# Fitting a minibinder to a DUF433 protein

How can one small protein satisfy greasy side chains, charged groups and bare backbone all at once? This site on a bacterial DUF433 domain-containing protein poses that problem, with aromatic and aliphatic residues on its helices, acids nearby, and a glycine-rich loop.

The target sequence is: MATTTSEHVIRHTPGVIGGQAAVGNTRIGVWLLVGYRQLGRTDADILEGYPGLCQADLDATWEYYEHNKEEIDREIAYQDSDDEYDE

The starting design, a helical 77-residue minibinder, is: MSEEIKKQIRILEILREKITDEPELADKIVNRGVYIIIKKGRPLSADELKEALKDDLEKMSEAVRKKVLALIDELFQ

Structure prediction before any mutation:
């Protein structure tokens, strides 16, 4: 990727999602996008839900996950544990 | 992804825009709300959404929490 810019990188920004990893300058958490994928949603499905994102944002997200699996898996597990109310 | 689910995701983003006093907590409830909807694979009722978000709602100030609860009731009918 010859034109990767800071706009499509994963950031930890004070004041955005409590400093969690987020896509570029958005308030969309990496854990959420990884969760989408793990639940079987395609990149196209994700982009339909977030028209402000592009494929480069998702590519950066997947690369971040590959190098930070423990961080992201732990957040998803936390979200899943709080989610057991319906049973 | 069904049109009703996509509609609820967009409603959550509208809700985020209306919660300006506690933006980090708004981020968390919106991201979690979206996750719960896609995990369930179906639209949620207002009550289901409130239950899923209750821990985060309790962290908000009383004024903001009441506003968010009212918005959920209005938008997720």
């Amino acid at each position: 990727m010859a034109t990767t810019t800071s706009e499509h990188v994963i950031r930890h920004t004070p004041g955005v999602i409590g400093g969690q990893a987020a896509v570029g300058n958005t308030r969309i958490g990496v854990w959420l996008l990884v969760g989408y994928r793990q639940l079987g949603r395609t990149d196209a499905d994700i982009l339909e839900g977030y028209p402000g994102l592009c494929q480069a944002d998702l590519d950066a997200t997947w690369e971040y996950y590959e190098h930070n699996k423990e961080e992201i898996d732990r957040e998803i597990a936390y979200q899943d544990s709080d989610d057991e109310y319906d049973e | 992804m069904s049109e009703e689910i996509k509609k609820q995701i967009r409603i959550l983003e509208i809700l985020r825009e209306k919660i300006t006093d506690e933006p980090e907590l708004a981020d968390k409830i919106v991201n979690r709300g979206v996750y719960i909807i896609i995990k369930k694979g179906r639209p949620l009722s207002a009550d289901e959404l409130k239950e899923a978000l209750k821990d985060d709602l309790e962290k908000m100030s009383e004024a903001v929490r009441k506003k968010v609860l009212a918005l959920i009731d209005e938008l997720f009918q």

Every structure here is predicted, and every verdict on binding is computed from those structures rather than measured.

## 1. I9→G and N31→Y

Suppose the binder takes I9→G and N31→Y: what happens to predicted binding? It falls sharply from that of the starting design.

N31, on the binder's second helix, hydrogen-bonds to the backbone of target R27 and rests against target W31 and L32. Tyrosine touches target I28 and L32 but loses that bond. Glycine, in the first helix, gives up I9's faint contacts with target Y36 and G49. The binder shifts, and its R16 and E24 lose backbone bonds too. A bulky ring or a helix-loosening glycine could be responsible.

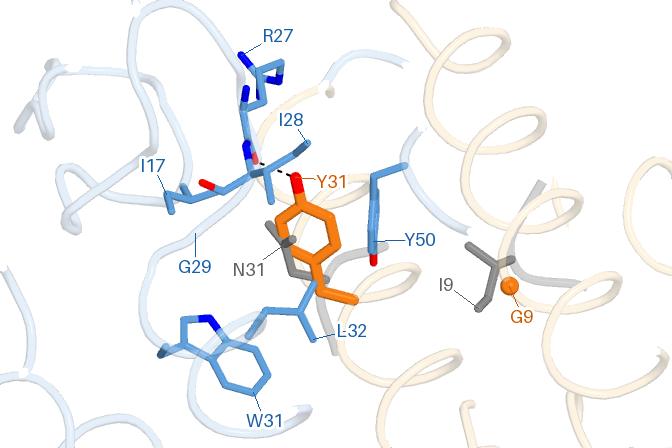
N31→Y and I9→G near target R27, W31, L32 and Y50, with old side chains gray, new ones orange and target residues blue. Dashes in these pictures mark polar contacts in a single prediction; the text goes by what most predictions agree on, which may be fewer bonds.

## 2. Y35→L and K54→R

Is a design with Y35→L and K54→R predicted to bind more tightly or more loosely? Far more loosely, and the model cannot place it reliably.

Binder Y35, on the second helix, lies among target W31, L32, G35, L39, Q79 and D80, hydrogen-bonding to D80. Leucine has neither its reach nor its hydroxyl. That seems a likelier cause than the conservative change at binder K54, which touches target Y85, but the two are not separated.

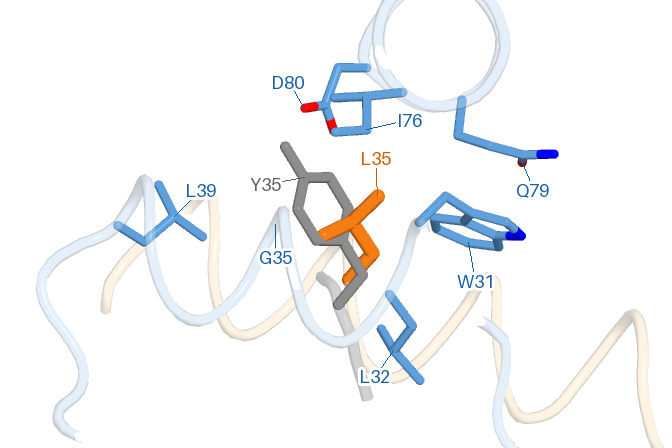
Y35→L among target W31, L32, L39 and D80.

## 3. N31→K and I38→L

Are N31→K and I38→L helpful or harmful to the modelled complex? Very harmful, leaving no trustworthy binding arrangement.

Lysine replaces the compact amide at binder position 31 with a long, positive chain near target R27. Leucine changes the branching at position 38, where isoleucine meets target Y36 and L39. Both designs lacking N31 fare badly, suggesting that it matters, though each carries another mutation.

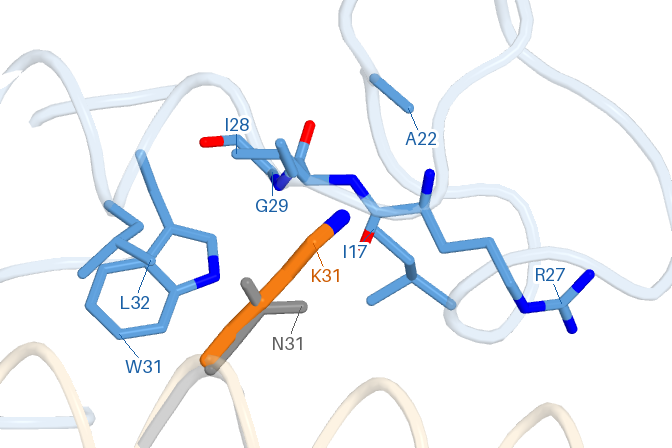
N31→K, laid onto the earlier design's pose, near target R27, G29 and W31.

## 4. R16→Y and V34→L

Do R16→Y and V34→L make a stronger predicted binder, a weaker one, or neither? Neither, so the starting design stays.

Binder R16 bonds to the backbone of target R27 but brings two positive charges together. Tyrosine removes that repulsion and still hydrogen-bonds to the residue. Binder V34 touches target L32 and Y36, whereas leucine touches L32 and Y50 and bonds to Y36 through its own backbone. These look like even trades.

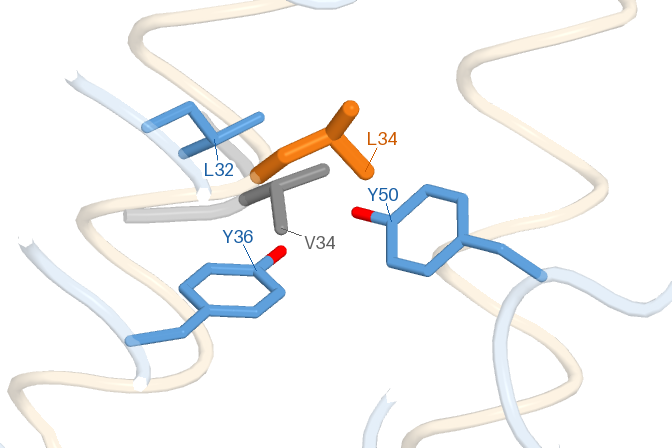
V34→L beside target L32, Y36 and Y50.

## 5. E24→S

If the binder carries E24→S, does predicted binding strengthen? Yes, and this becomes the best design so far.

Near the start of the binder's second helix, glutamate hydrogen-bonds to the backbone of target G15 and G18. Serine keeps both bonds with a shorter, uncharged side chain, which probably costs less to immobilize and strip of water. Binder N31 also gains a bond to the backbone of target G29.

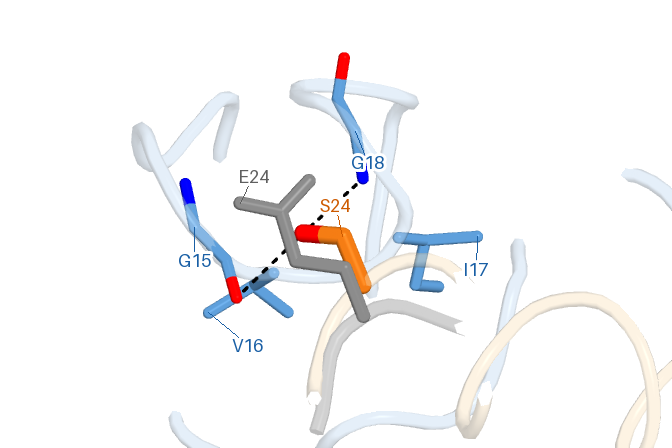
E24→S against the target loop from G15 to G18.

## 6. R32→Y

What happens to predicted binding when R32→Y is added to the serine design? It decreases.

Binder R32 hydrogen-bonds to target Q79, including its backbone, and forms a salt bridge with target D83. Tyrosine merely leans against Q79, while binder Y35 loses touch with that residue. This acidic stretch apparently prefers a positive hydrogen-bond donor to a neutral ring.

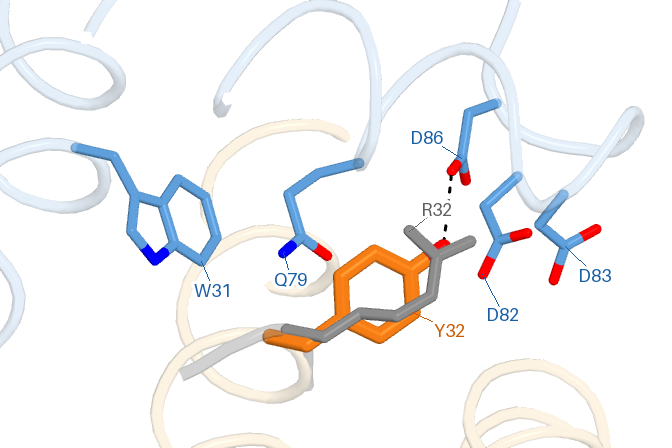
R32→Y near target Q79, D82 and D83.

## 7. K28→Y and V34→M

With K28→Y and V34→M, is the modelled grip tighter or looser than in the best design so far? It is about the same, and neither mutation is kept.

Binder position 28 exchanges lysine's contact with target I17 for a tyrosine hydrogen bond to target Q79. Methionine, like leucine before it, reaches target L32 and Y50. Binder I38 swaps target L39 for R41. The contacts move with no evident net gain.

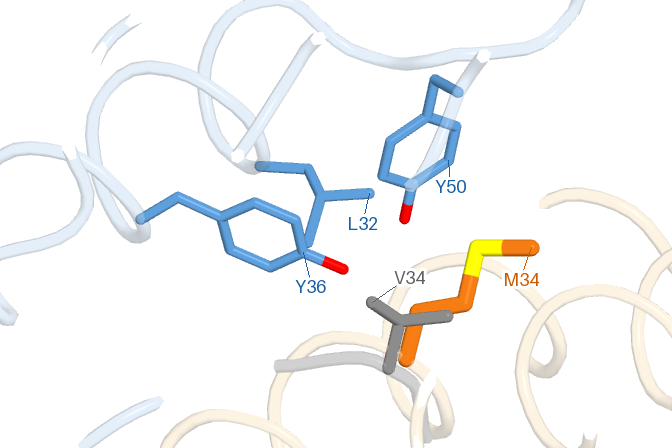
V34→M beside target L32, Y36 and Y50.

## 8. K28→F

Does K28→F help or harm the predicted complex? It is roughly neutral and is not carried forward.

Phenylalanine preserves the lysine's contact with target I17 and adds target G18. The lysine's charge therefore seems dispensable, and extra greasy surface against this loop earns little.

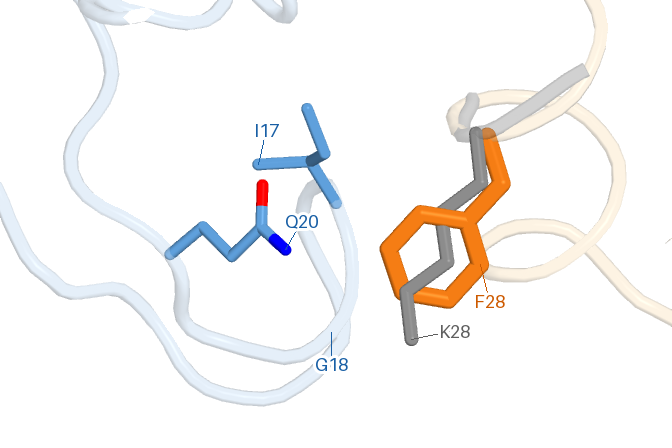
K28→F near target I17, G18 and Q20.

## 9. P23→E and D56→R

Where do P23→E and D56→R belong: stronger, weaker or unchanged? Stronger, by prediction, and both join S24 in the best design so far.

Binder P23 only grazes target G15 and R27, while glutamate forms a salt bridge with R27. On the binder's third helix, D56 has no lasting partner, but arginine hydrogen-bonds to target Q79 and pairs with target D82. Each new charge complements its surroundings, although their separate contributions are unknown.

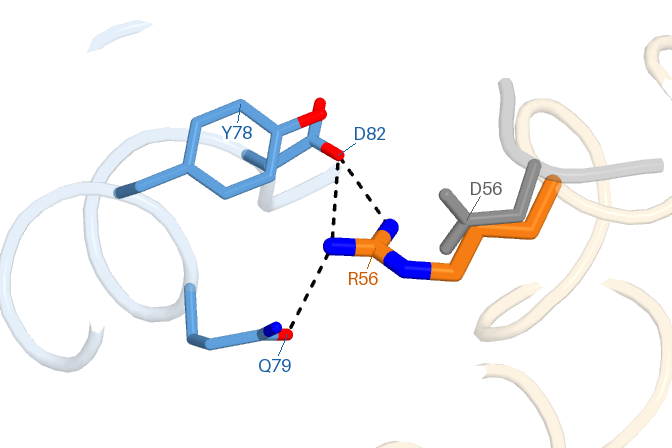
D56→R near target Y78, Q79 and D82.

## 10. V34→Q

Would V34→Q strengthen the predicted binding of this new design? No, it stays about level, so valine remains.

Glutamine trades the valine's contacts with target L32 and Y36 for a hydrogen bond and contact with target Y50. With leucine and methionine also tolerated, binder position 34 appears to accept either greasy packing or a polar partnership.

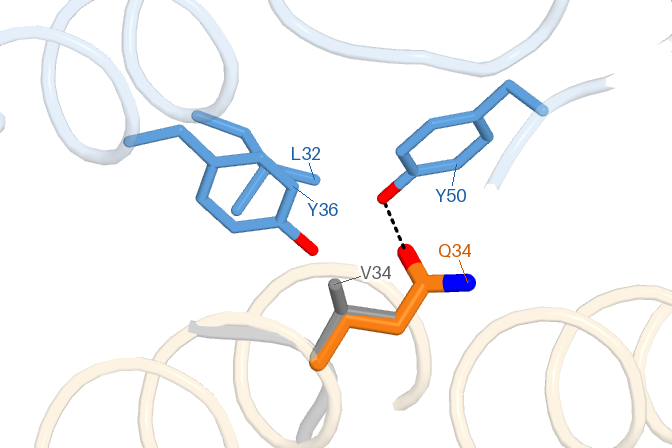
V34→Q beside target L32, Y36 and Y50.

## 11. I9→L and K39→F

Suppose we introduce I9→L and K39→F: how does computed binding respond? It drops steeply.

In the best design so far, binder K39 touches target L39 and forms salt bridges with target D80 and D83. Phenylalanine abandons these for target W31, G35 and I76. Leucine only brushes target Y50, where binder I9 sits snugly. The binder moves, and its S24 loses both loop bonds. Perhaps the ring draws it out of register, though the leucine may contribute.

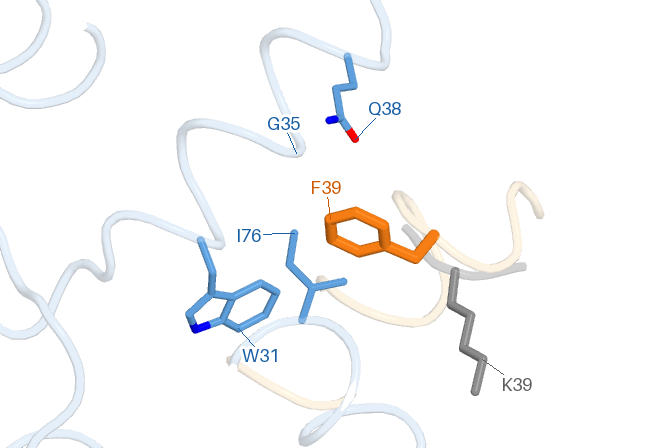
K39→F near target W31, G35 and I76, with the old binder laid onto the new pose.

## 12. K28→R and Y35→F

Should we expect tighter or looser binding from K28→R and Y35→F? Looser is the prediction.

Phenylalanine retains all of binder Y35's packing partners but cannot hydrogen-bond to target D80. Arginine at position 28 only skims target I17, G18 and Q20. Since that position tolerates other changes, the missing hydroxyl is the likelier cause, though it is not tested alone.

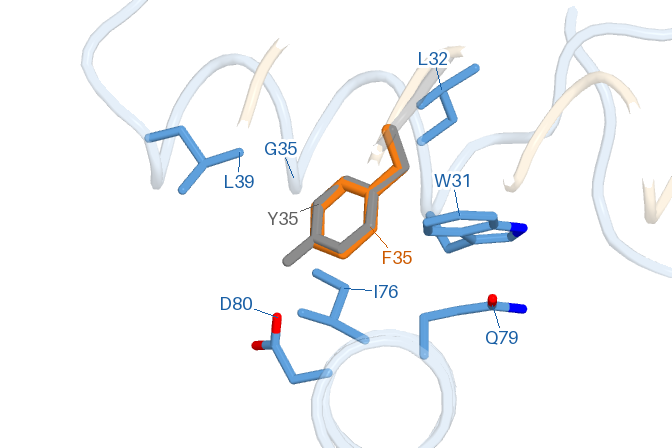
Y35→F among target W31, L32, L39 and D80.

## 13. D27→R

Is D27→R good or bad for the modelled complex? Very bad, and no dependable placement emerges.

Binder D27, on the second helix, bonds to the backbone of target I17, nestles against I17 and R27, and forms a salt bridge with target R27. Arginine presumably turns that attraction into repulsion while crowding the loop. Because this mutation stands alone, the loss can be assigned to it.

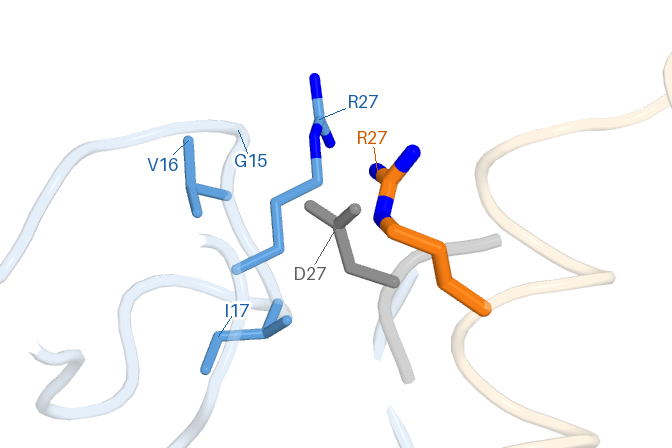
D27→R near target I17 and R27.

## 14. Y35→N and R56→K

Do Y35→N and R56→K yield a stronger, weaker or equal binder in the model? A much weaker one.

Asparagine touches target W31 and bonds to target D83, but loses the rest of the tyrosine's broad footprint. Lysine keeps the charge of binder R56 without holding target Q79 or D82, so charge alone seems insufficient for those contacts. Binder S24 also loses its loop bonds. Both mutations may share the cost.

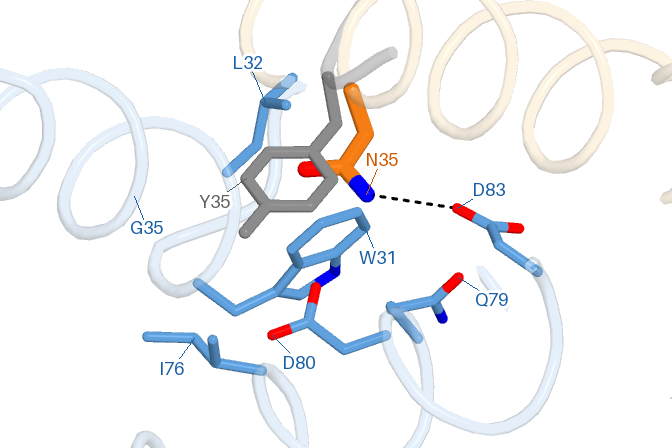
Y35→N near target W31, D80 and D83.

## 15. S24→Q and R56→L

If the binder carries S24→Q and R56→L, does predicted binding rise? No, it weakens.

Glutamine lies against target G15 and G18 but keeps only the backbone bond to G18. Leucine cannot replace the arginine's bonds to target Q79 and D82, and binder R32 loses its bond to the Q79 backbone. Polar links disappear at both sites, so neither mutation can be singled out.

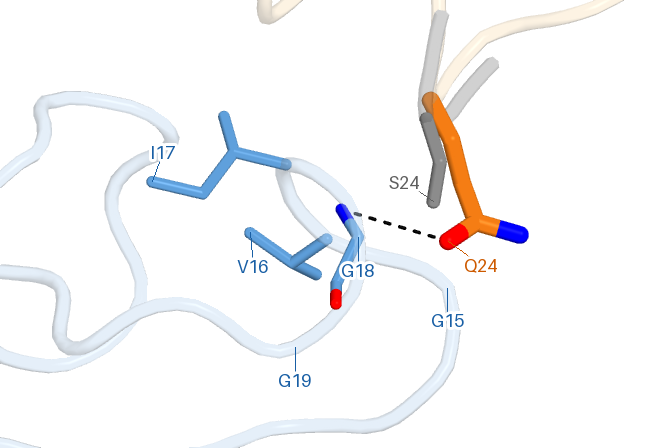
S24→Q against the target loop from G15 to G19.

## 16. Y35→L and G41→Q

What becomes of predicted binding with Y35→L and G41→Q? It falls a long way, and the binder's position becomes uncertain.

Leucine again removes the ring and hydroxyl that span target W31 to D80. Glutamine replaces a binder loop glycine that scarcely meets target R41, and might strain the turn. Still, Y35→L now accompanies a large loss with two different partners, which points toward the tyrosine.

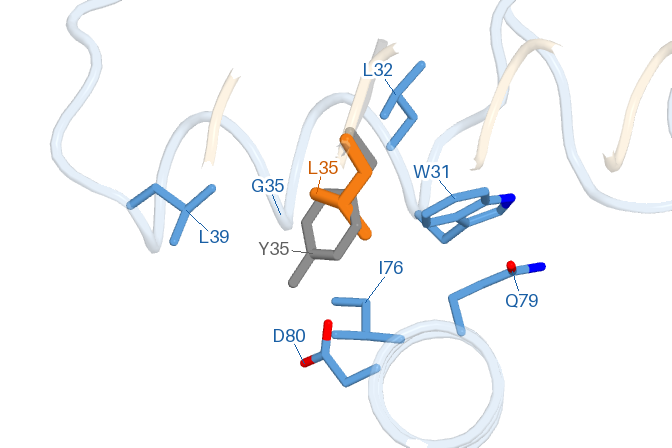
Y35→L among target W31, G35, Q79 and D80.

## What this target wants

The best design overall is design 9, carrying P23→E, E24→S and D56→R. It is predicted to bind far better than the start, with a confidently modelled interface.

Its sequence is: MSEEIKKQIRILEILREKITDEESLADKIVNRGVYIIIKKGRPLSADELKEALKDRLEKMSEAVRKKVLALIDELFQ

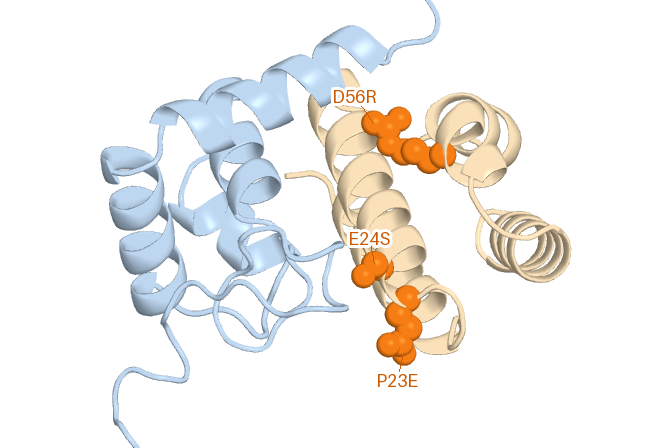
The whole final complex, with the target pale blue, the binder pale orange and the side chains that differ from the start as orange spheres.

The predictions favor an interface carried by the binder's second helix. At its center, Y35 offers a ring to the target's greasy W31, L32 and L39 and a hydroxyl to D80, with binder I38 packed alongside. Target backbone seems best served by compact polar groups, binder S24 and N31.

Around these, the predictions favor matched charges: binder D27 and E23 facing target R27, and binder R32, K39 and R56 facing the acidic stretch of target D80, D82 and D83. Binder K6 adds a salt bridge to target E48. Positions 28 and 34 tolerate several side chains without a predicted gain.

The clearest things to avoid are arginine at binder position 27 and trading R32 for a ring. Paired mutations also warn against replacing Y35, enlarging N31, making K39 greasy or giving up R56.